Designing a minibinder for the copper chaperone PCu(A)C

The target is PCu(A)C, a copper chaperone from Thalassotalea, or possibly one domain of it. The binder is a helical minibinder of 68 residues.

Target sequence: MKIRFSIAVLLSTFLSFNAFSAELLVSEQYVRETIPGTEISSAYMIITNTSAKAVKLTAVTSSVSERIEMHEHVMTSDMMKMQQVQSIIINAGDNVVLQPHGYHIMIFNLQQPLTANTEISMMLHFDNQPSMKIKVPVKGLNKPAKRHQP

Starting binder: DDEEYIKSLLKTLKKYDPEAYKKVKYDLEYIKDDDKYAIIEQYLAIIIVGDEKTRKRAIKALKEFLKQ

Predicted complex (target, then binder):
Amino acid sequence: MKIRFSIAVLLSTFLSFNAFSAELLVSEQYVRETIPGTEISSAYMIITNTSAKAVKLTAVTSSVSERIEMHEHVMTSDMMKMQQVQSIIINAGDNVVLQPHGYHIMIFNLQQPLTANTEISMMLHFDNQPSMKIKVPVKGLNKPAKRHQP
Amino acid sequence: DDEEYIKSLLKTLKKYDPEAYKKVKYDLEYIKDDDKYAIIEQYLAIIIVGDEKTRKRAIKALKEFLKQ
Repeated sequence: MKIRFSIAVLLSTFLSFNAFSAELLVSEQYVRETIPGTEISSAYMIITNTSAKAVKLTAVTSSVSERIEMHEHVMTSDMMKMQQVQSIIINAGDNVVLQPHGYHIMIFNLQQPLTANTEISMMLHFDNQPSMKIKVPVKGLNKPAKRHQP
Repeated sequence: DDEEYIKSLLKTLKKYDPEAYKKVKYDLEYIKDDDKYAIIEQYLAIIIVGDEKTRKRAIKALKEFLKQ
């Protein structure tokens, strides 16, 4: 006489979690030739995050030094200063540019000078994905630049 | 911005070595060589971020570089 079917079928289909996957691309990386009379250099790059989730760069390591730090230029009042940062966030679908007047990597206590036209390896460490090894060419302290001639 | 950046770097050098500051300020006003400018800028950046030992080394090296 009365047939009633109540089926709760939809609940099981929403418990599937996709594994998180982050894809990072590093480009335009270089490290400067050692500044004369010092054991210090700096490195620059572009980090592009094509994934759907933000990623933090939390450390940079290399066999060339035991002290590698991430820094930022910060304008305070009428003065630029450098300060160490603990991480650099690369938002989902975005990039970050590490450059002389922004975020950059400082390499202290170099065991040997870095020579132009050579290459070092760096390890980039992230909060939510495996570390990434990159090859980083050593560039001379001079830059090819147009002179400012109107 | 490069001007404000360089002025900020020079304030720190002036604090630690007024004689080096005078020479760097003079050279930066008359430098036509982008390579020399880039090297001076990086010495100044190290002087800002370095500890006392690193800063003293960087100032000494900058003074030697400026003799060339």

The target's site spans strands, which carry R32, I40, Y44, H73, M82, M106 and F108, and loops, which carry I35 to T38, P100, H101 and G140 to N142. All structures and binding effects here are computed rather than measured, and they may be mistaken.

Each step mutates the working design, the best binder so far, and is judged against it. Mutated residues always belong to the binder, and the residues they touch belong to the target.

1. We begin with A38Q in helix 3. The starting binder has no reliable placement on the target, so A38 has no known partner. What is this mutation likely to do to binding? Result: Likely nothing, and we keep the starting design. Q38 only grazes the target's R32, apparently too lightly to matter.

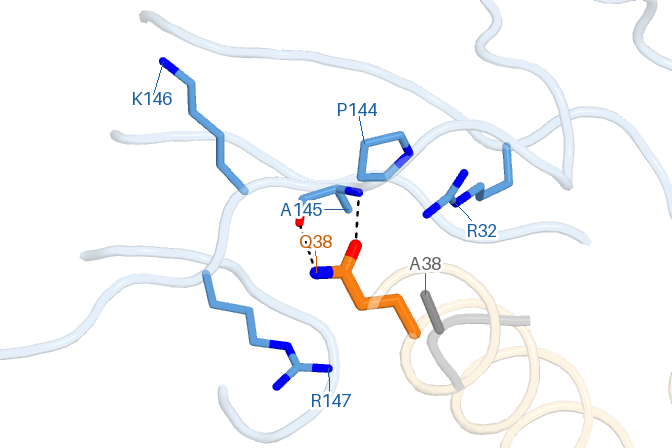
A38Q near target R32 and P144 to R147, with the old binder laid onto the new pose, the old side chain gray, the new one orange and target residues blue. In every panel, a dashed line is a polar contact in that particular model; the text counts only contacts that most of the models share.

2. Y43F in helix 3 comes with R57D in helix 4, and neither old residue has dependable contacts. Is this variant likely to gain or lose affinity? Result: Likely neither, and the pair is set aside. The binder still has no settled position, so we learn little about either residue.

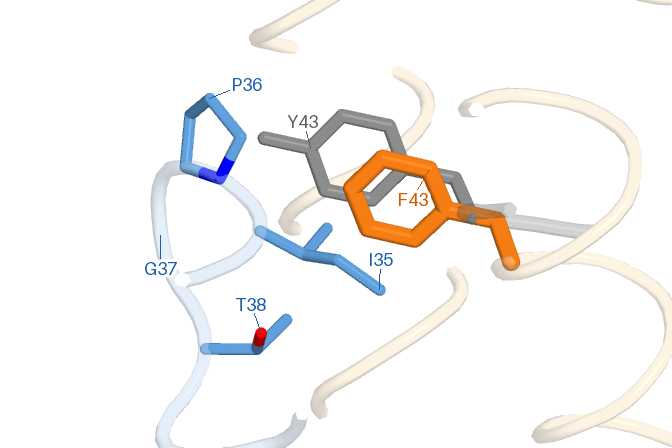
Y43F beside target residues I35 to T38.

3. I39D puts an acid in helix 3, replacing a hydrophobic residue with no established partner. Does the binder now bind more or less avidly? Result: More avidly, the prediction says, and I39D enters the working design. D39 forms a salt bridge with the target's R32, rests against L141 and N142, and hydrogen-bonds to the backbone of N142. These interactions plausibly anchor the binder in one orientation, which isoleucine has no charge or polar group to do.

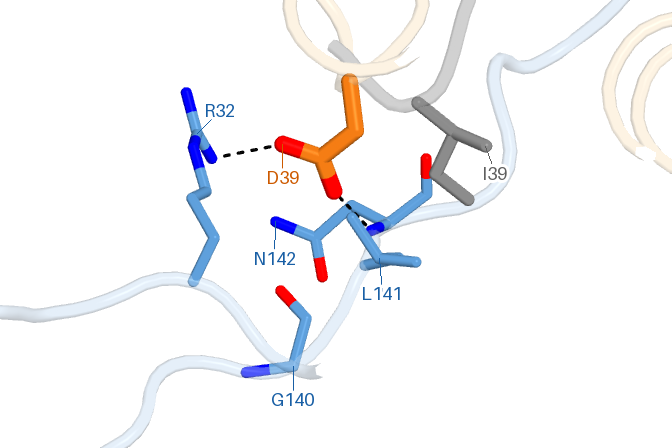
I39D with target R32 and G140 to N142, the old binder laid onto the new pose.

4. V49 in helix 3 sits against the target's I40, M82 and F108. Does V49Q reduce affinity? Result: Yes, predicted affinity decreases, and V49 stays. The binder can no longer be placed reliably, probably because a polar amide gives up water and finds little compensation in this greasy patch.

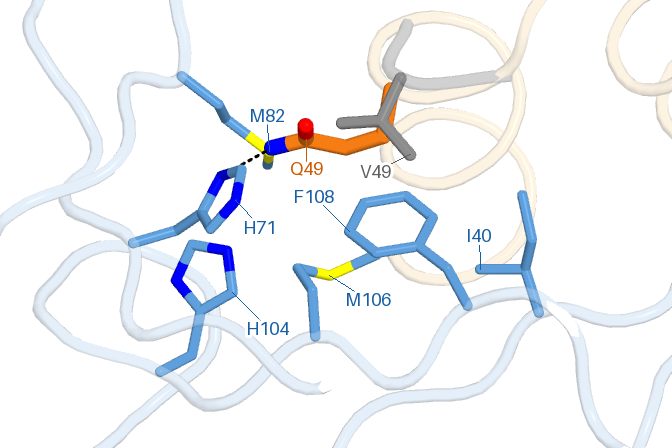
V49Q among target I40, M82, M106 and F108.

5. K15 in helix 1 lies against the target's M79. Would K15D make a stronger or a weaker candidate? Result: Weaker, as modelled, so we keep lysine. The variant's position becomes uncertain. Lysine's long hydrocarbon stem may offer methionine a surface that short, charged aspartate cannot, although the charge reversal could also matter.

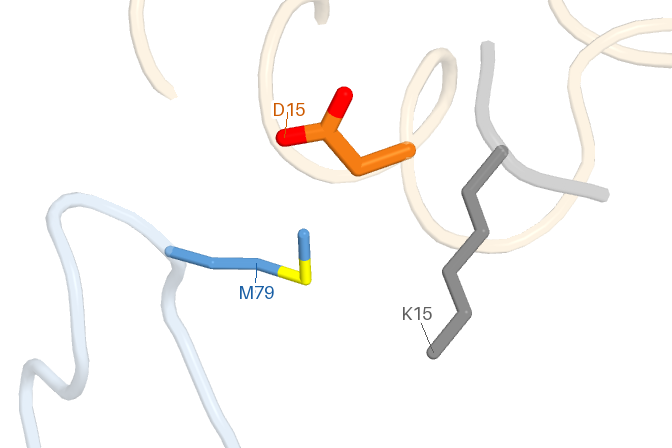
K15D near target M79, the variant laid onto the earlier design's pose.

6. I31T changes a loop residue touching the target's P144, while I46L changes a helix 3 residue touching I35 and I40. What is the pair likely to do to binding? Result: Likely diminish it, so both isoleucines stay. No dependable arrangement emerges. Lost hydrophobic surface at 31 or altered branching at 46 could be responsible, and we cannot separate them.

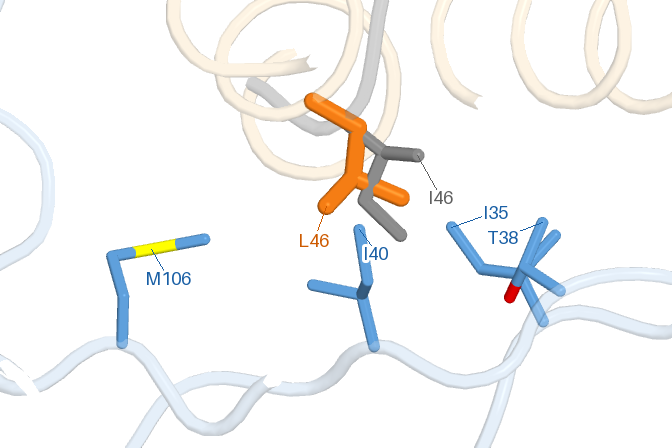
I46L with target I35, T38, I40 and M106.

7. E41 in helix 3 leans on the target's P100. Should we expect E41V to gain or lose affinity? Result: It is likely to lose affinity, and E41 remains. The complex becomes poorly defined. Valine may be too short to reach the proline, and its early branching is also less suited to a helix.

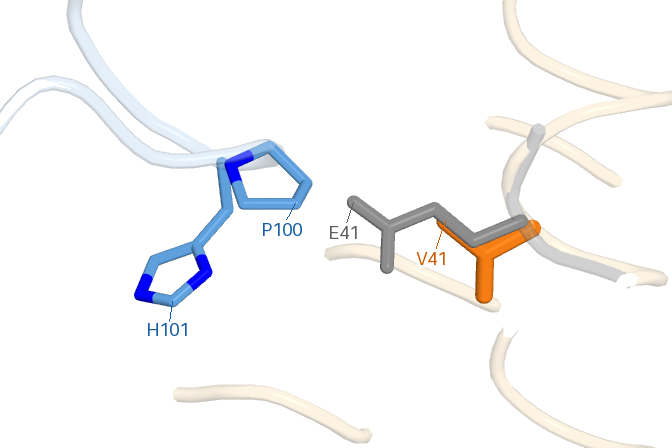
E41V beside target P100 and H101.

8. E41L replaces that same glutamate next to the target's P100. Does the binder hold on more or less avidly? Result: Apparently neither; predicted binding looks unchanged, and we retain E41. L41 touches P100 and H101, and the binder shifts. Its Q42 gains hydrogen bonds to the target's Y30 and R32, while its D2 loses one to H101. Taken with valine, leucine suggests that reach or shape matters more here than charge.

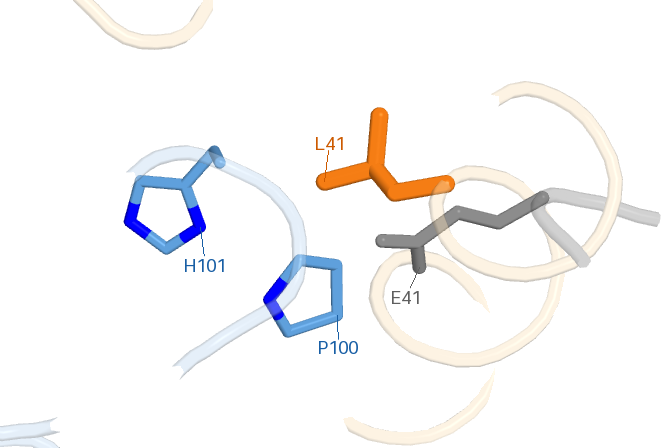
E41L beside target P100 and H101.

9. A45 in helix 3 only brushes the target's M82. Does A45L reduce affinity? Result: No, computed affinity increases, and A45L is carried forward. L45 nestles against M82 and M106. The binder shifts, bringing its V49 against M106 too, while its I31 and Q68 leave the target's P144 and K143. Leucine probably fills space that alanine leaves empty beside the flexible methionines.

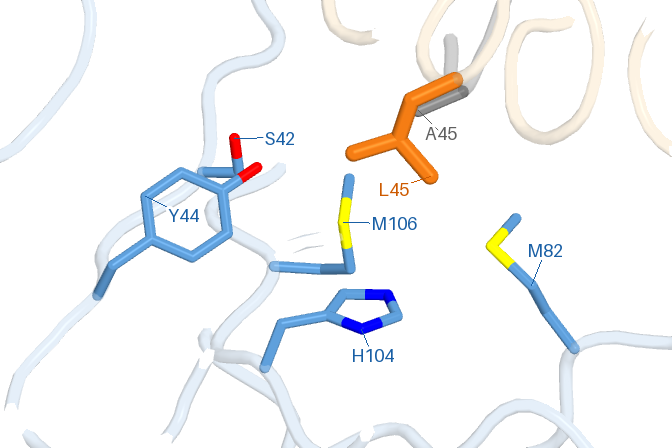
A45L among target Y44, M82, H104 and M106.

10. In helix 3, D35L alters a residue just skimming the target's N142, and V49I alters one meeting I40, M82, M106 and F108. Is this a stronger or a weaker candidate? Result: Neither; it is predicted to be about equivalent, and the working design stands. L35 finds no lasting partner, and I49 keeps the hydrophobic patch except for M106. Both seem tolerated, though opposing effects could cancel.

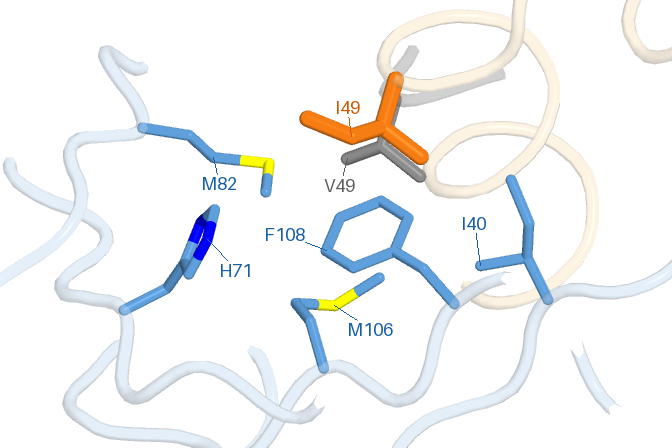
V49I among target I40, M82, M106 and F108.

11. F65 in helix 4 rests on the target's N142, and F65Y adds a hydroxyl to its ring. What is that likely to do to binding? Result: Likely enhance it greatly, and F65Y joins the working design. Y65 hydrogen-bonds to the backbone of N142 and lies against K143. Elsewhere the binder's Y43 gains contact with L141, while its Y5 and K11 lose hydrogen bonds. The hydroxyl plausibly secures the target loop through a bond that phenylalanine cannot make.

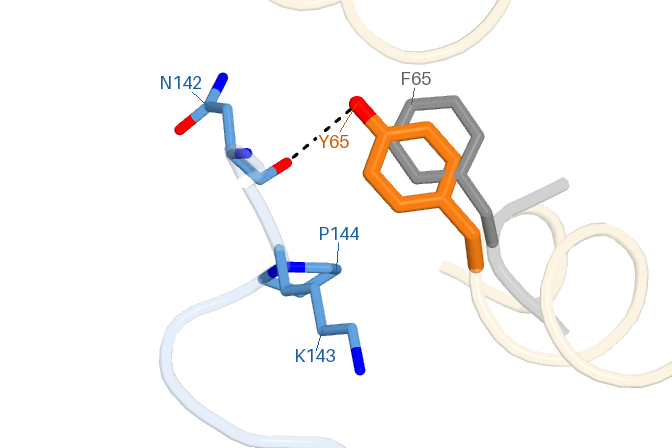
F65Y with target N142, K143 and P144.

12. R57T and A61Q come together in helix 4. R57 touches the target's G37 and hydrogen-bonds to its backbone, while A61 scarcely reaches I35. Is affinity likely to rise or fall? Result: Likely to rise, and both mutations are kept. T57 gives up the hydrogen bond but meets G37 and T38, and Q61 lies along I35 and P36. The binder's S8 also gains a hydrogen bond to the backbone of M80. Helix 4 may now fit the loop more closely, but neither mutation can take the credit alone.

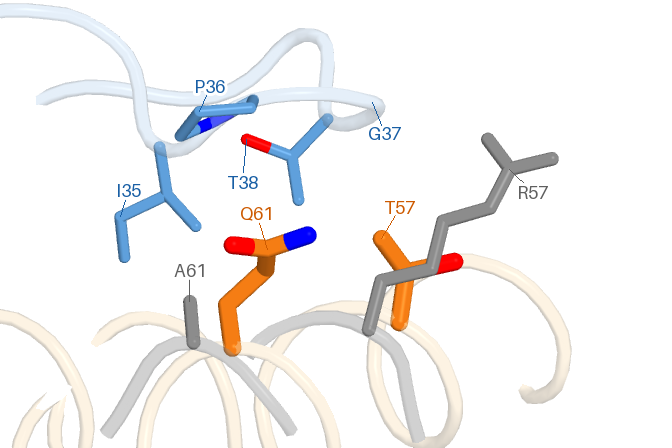
R57T and A61Q along target residues I35 to T38.

13. D2 in helix 1 makes glancing contact with the target's H101. After D2E, does the binder bind more or less avidly? Result: Less avidly, by prediction, so D2 stays. E2 settles against H101, but the binder's E4 leaves M75, its S8 loses a hydrogen bond to H73, and its L45 leaves P100. These losses may outweigh the contacts gained here and elsewhere.

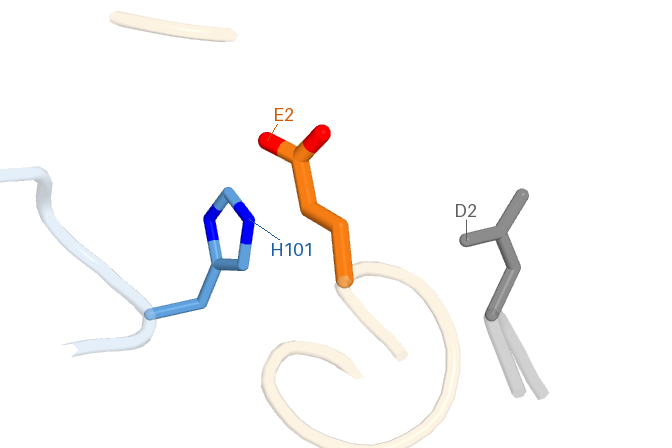
D2E near target H101, the old binder laid onto the new pose.

14. Y43 in helix 3 now sits against the target's I35. Does Y43H reduce affinity? Result: No, modelled affinity seems steady, and we keep tyrosine. H43 touches I35 and also L141, suggesting that a smaller ring can do much the same job.

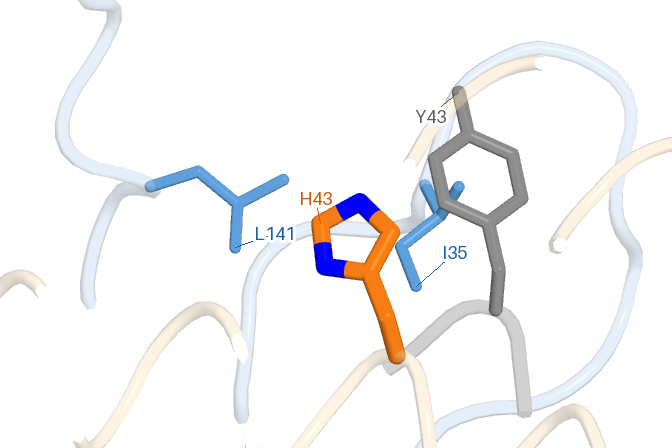
Y43H with target I35 and L141.

15. D35 in helix 3 currently has no consistent target partner, and D35E lengthens it by a carbon. Would this make a stronger or a weaker candidate? Result: Far weaker, according to the prediction, and D35 remains. E35 reaches N142, and helix 1 trades contacts: the binder's Y5 replaces S8 in bonding to H73, and its E4 leaves M75. The longer acid may disturb how the binder sits, but the contacts do not explain so large a drop.

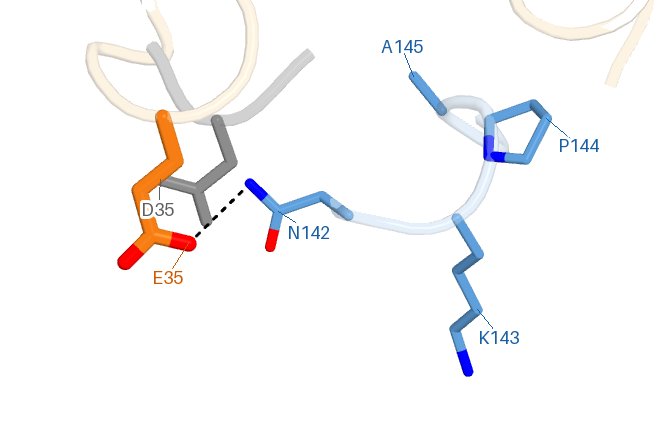
D35E beside target residues N142 to A145.

16. A38E changes a helix 3 residue whose backbone hydrogen-bonds to the target's R32, and D51N changes a loop residue with no regular contact. What are they likely to do to binding? Result: Likely diminish it, so neither is kept. E38 retains the backbone bond and adds a salt bridge to K139, while N51 stays unengaged. The binder's S8 and L45, however, lose their contacts with H73 and P100 respectively. Those losses may outweigh the new bridge, and either mutation could be the cause.

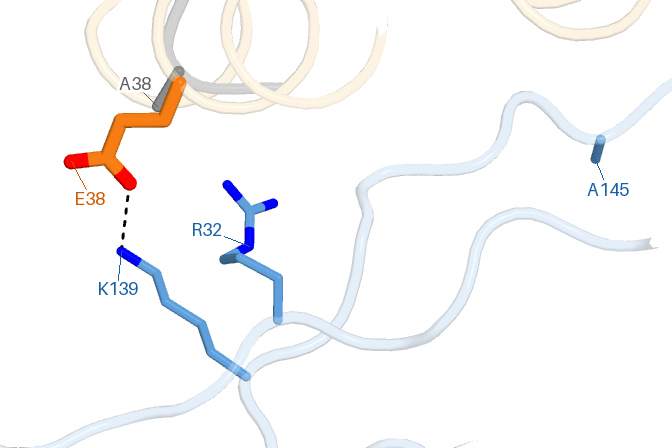
A38E with target R32, K139 and A145.

17. D39 in helix 3 pairs with the target's R32, touches L141 and hydrogen-bonds to the backbone of N142. Is D39E likely to gain or lose affinity? Result: Likely to lose a great deal, and D39 stays. E39 keeps only the L141 contact, and the binder's A38 also loses its bond to R32. Since the charge is unchanged, the extra carbon probably pushes the carboxylate out of position.

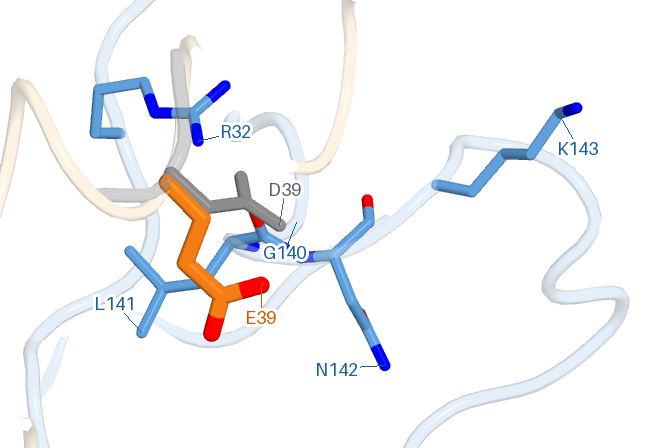
D39E with target R32 and G140 to K143.

18. K36 in helix 3 has no persistent contact with the target. After K36R, is binding more or less avid? Result: Much less avid, as computed, and lysine is retained. R36 reaches the target's P144 but comes close to its R147, and the binder's S8 loses its hydrogen bonds to H73 and M80. Repulsion between the arginines may unsettle the interface, despite new hydrogen bonds elsewhere in helix 1.

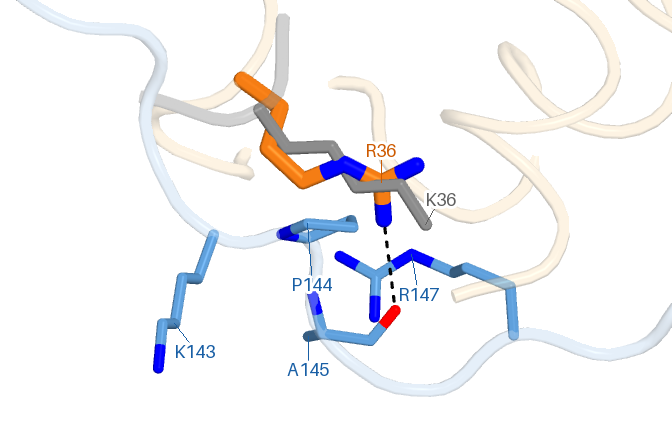
K36R near target K143, P144, A145 and R147.

19. Y5 in helix 1 lies against the target's H73, P100 and H101. Does Y5L reduce affinity? Result: Yes, predicted affinity falls sharply, so Y5 stays. L5 touches only H101, the binder's S8 loses its bond to H73, and its L45 leaves P100. A broad, flat ring probably spans the histidines and proline in a way that leucine cannot.

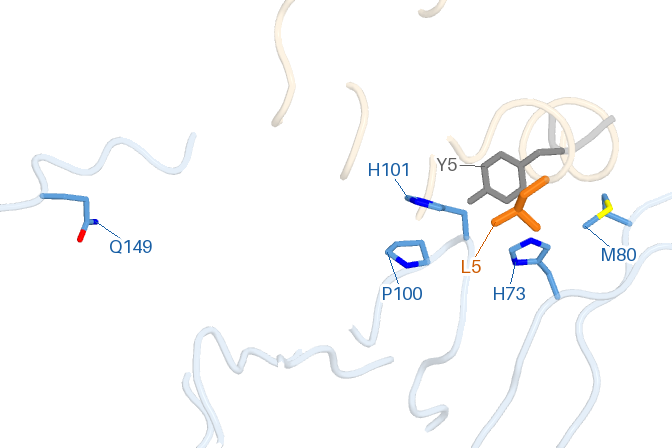
Y5L among target H73, M80, P100 and H101.

The best design overall comes from step 12 and carries I39D, A45L, R57T, A61Q and F65Y. It is predicted to bind far better than the starting binder, with a confidently modelled interface.

Final binder: DDEEYIKSLLKTLKKYDPEAYKKVKYDLEYIKDDDKYADIEQYLLIIIVGDEKTRKTAIKQLKEYLKQ

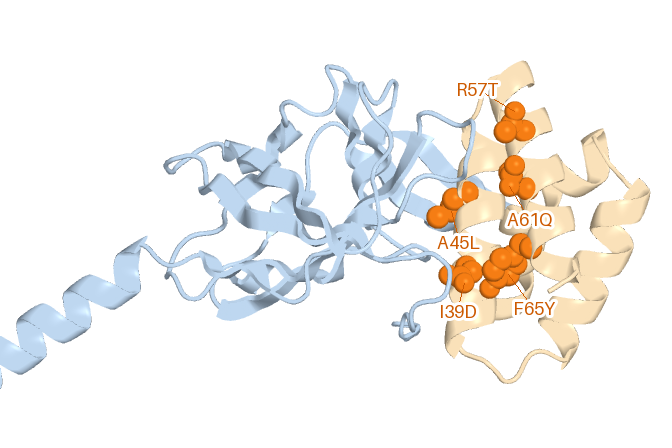
The whole final complex, with the target pale blue, the binder pale orange and the side chains that differ from the start as orange spheres.

So what does this target want from a binder? The predictions favor a short acid at binder position 39, placed to meet both the target's R32 and the backbone of N142. Further along helix 3, they favor the hydrophobic side chains L45, I46 and V49 over the target's I35, I40, M82, M106 and F108. Between these regions, the binder's Q42 hydrogen-bonds to the target's S42 and Y44. Binder position 41 accepts glutamate or leucine, and position 43 accepts tyrosine or histidine.

On the flanks, the predictions favor tyrosine at binder position 5 against the target's H73, P100 and H101, with the binder's S8 hydrogen-bonding nearby. They also favor T57 and Q61, as a pair, along the target's I35 to T38 loop. Tyrosine at binder position 65 brings a large predicted gain when introduced, although it is not among the final model's main contacts.

The predictions disfavor a polar amide at binder position 49, valine at 41, aspartate at 15, leucine at 5, and arginine at 36, near the target's R147. They also disfavor lengthening aspartate to glutamate at 2, 35 or 39. Even a conservative mutation that adds a contact can lower predicted affinity, so each change has to be judged across the whole interface.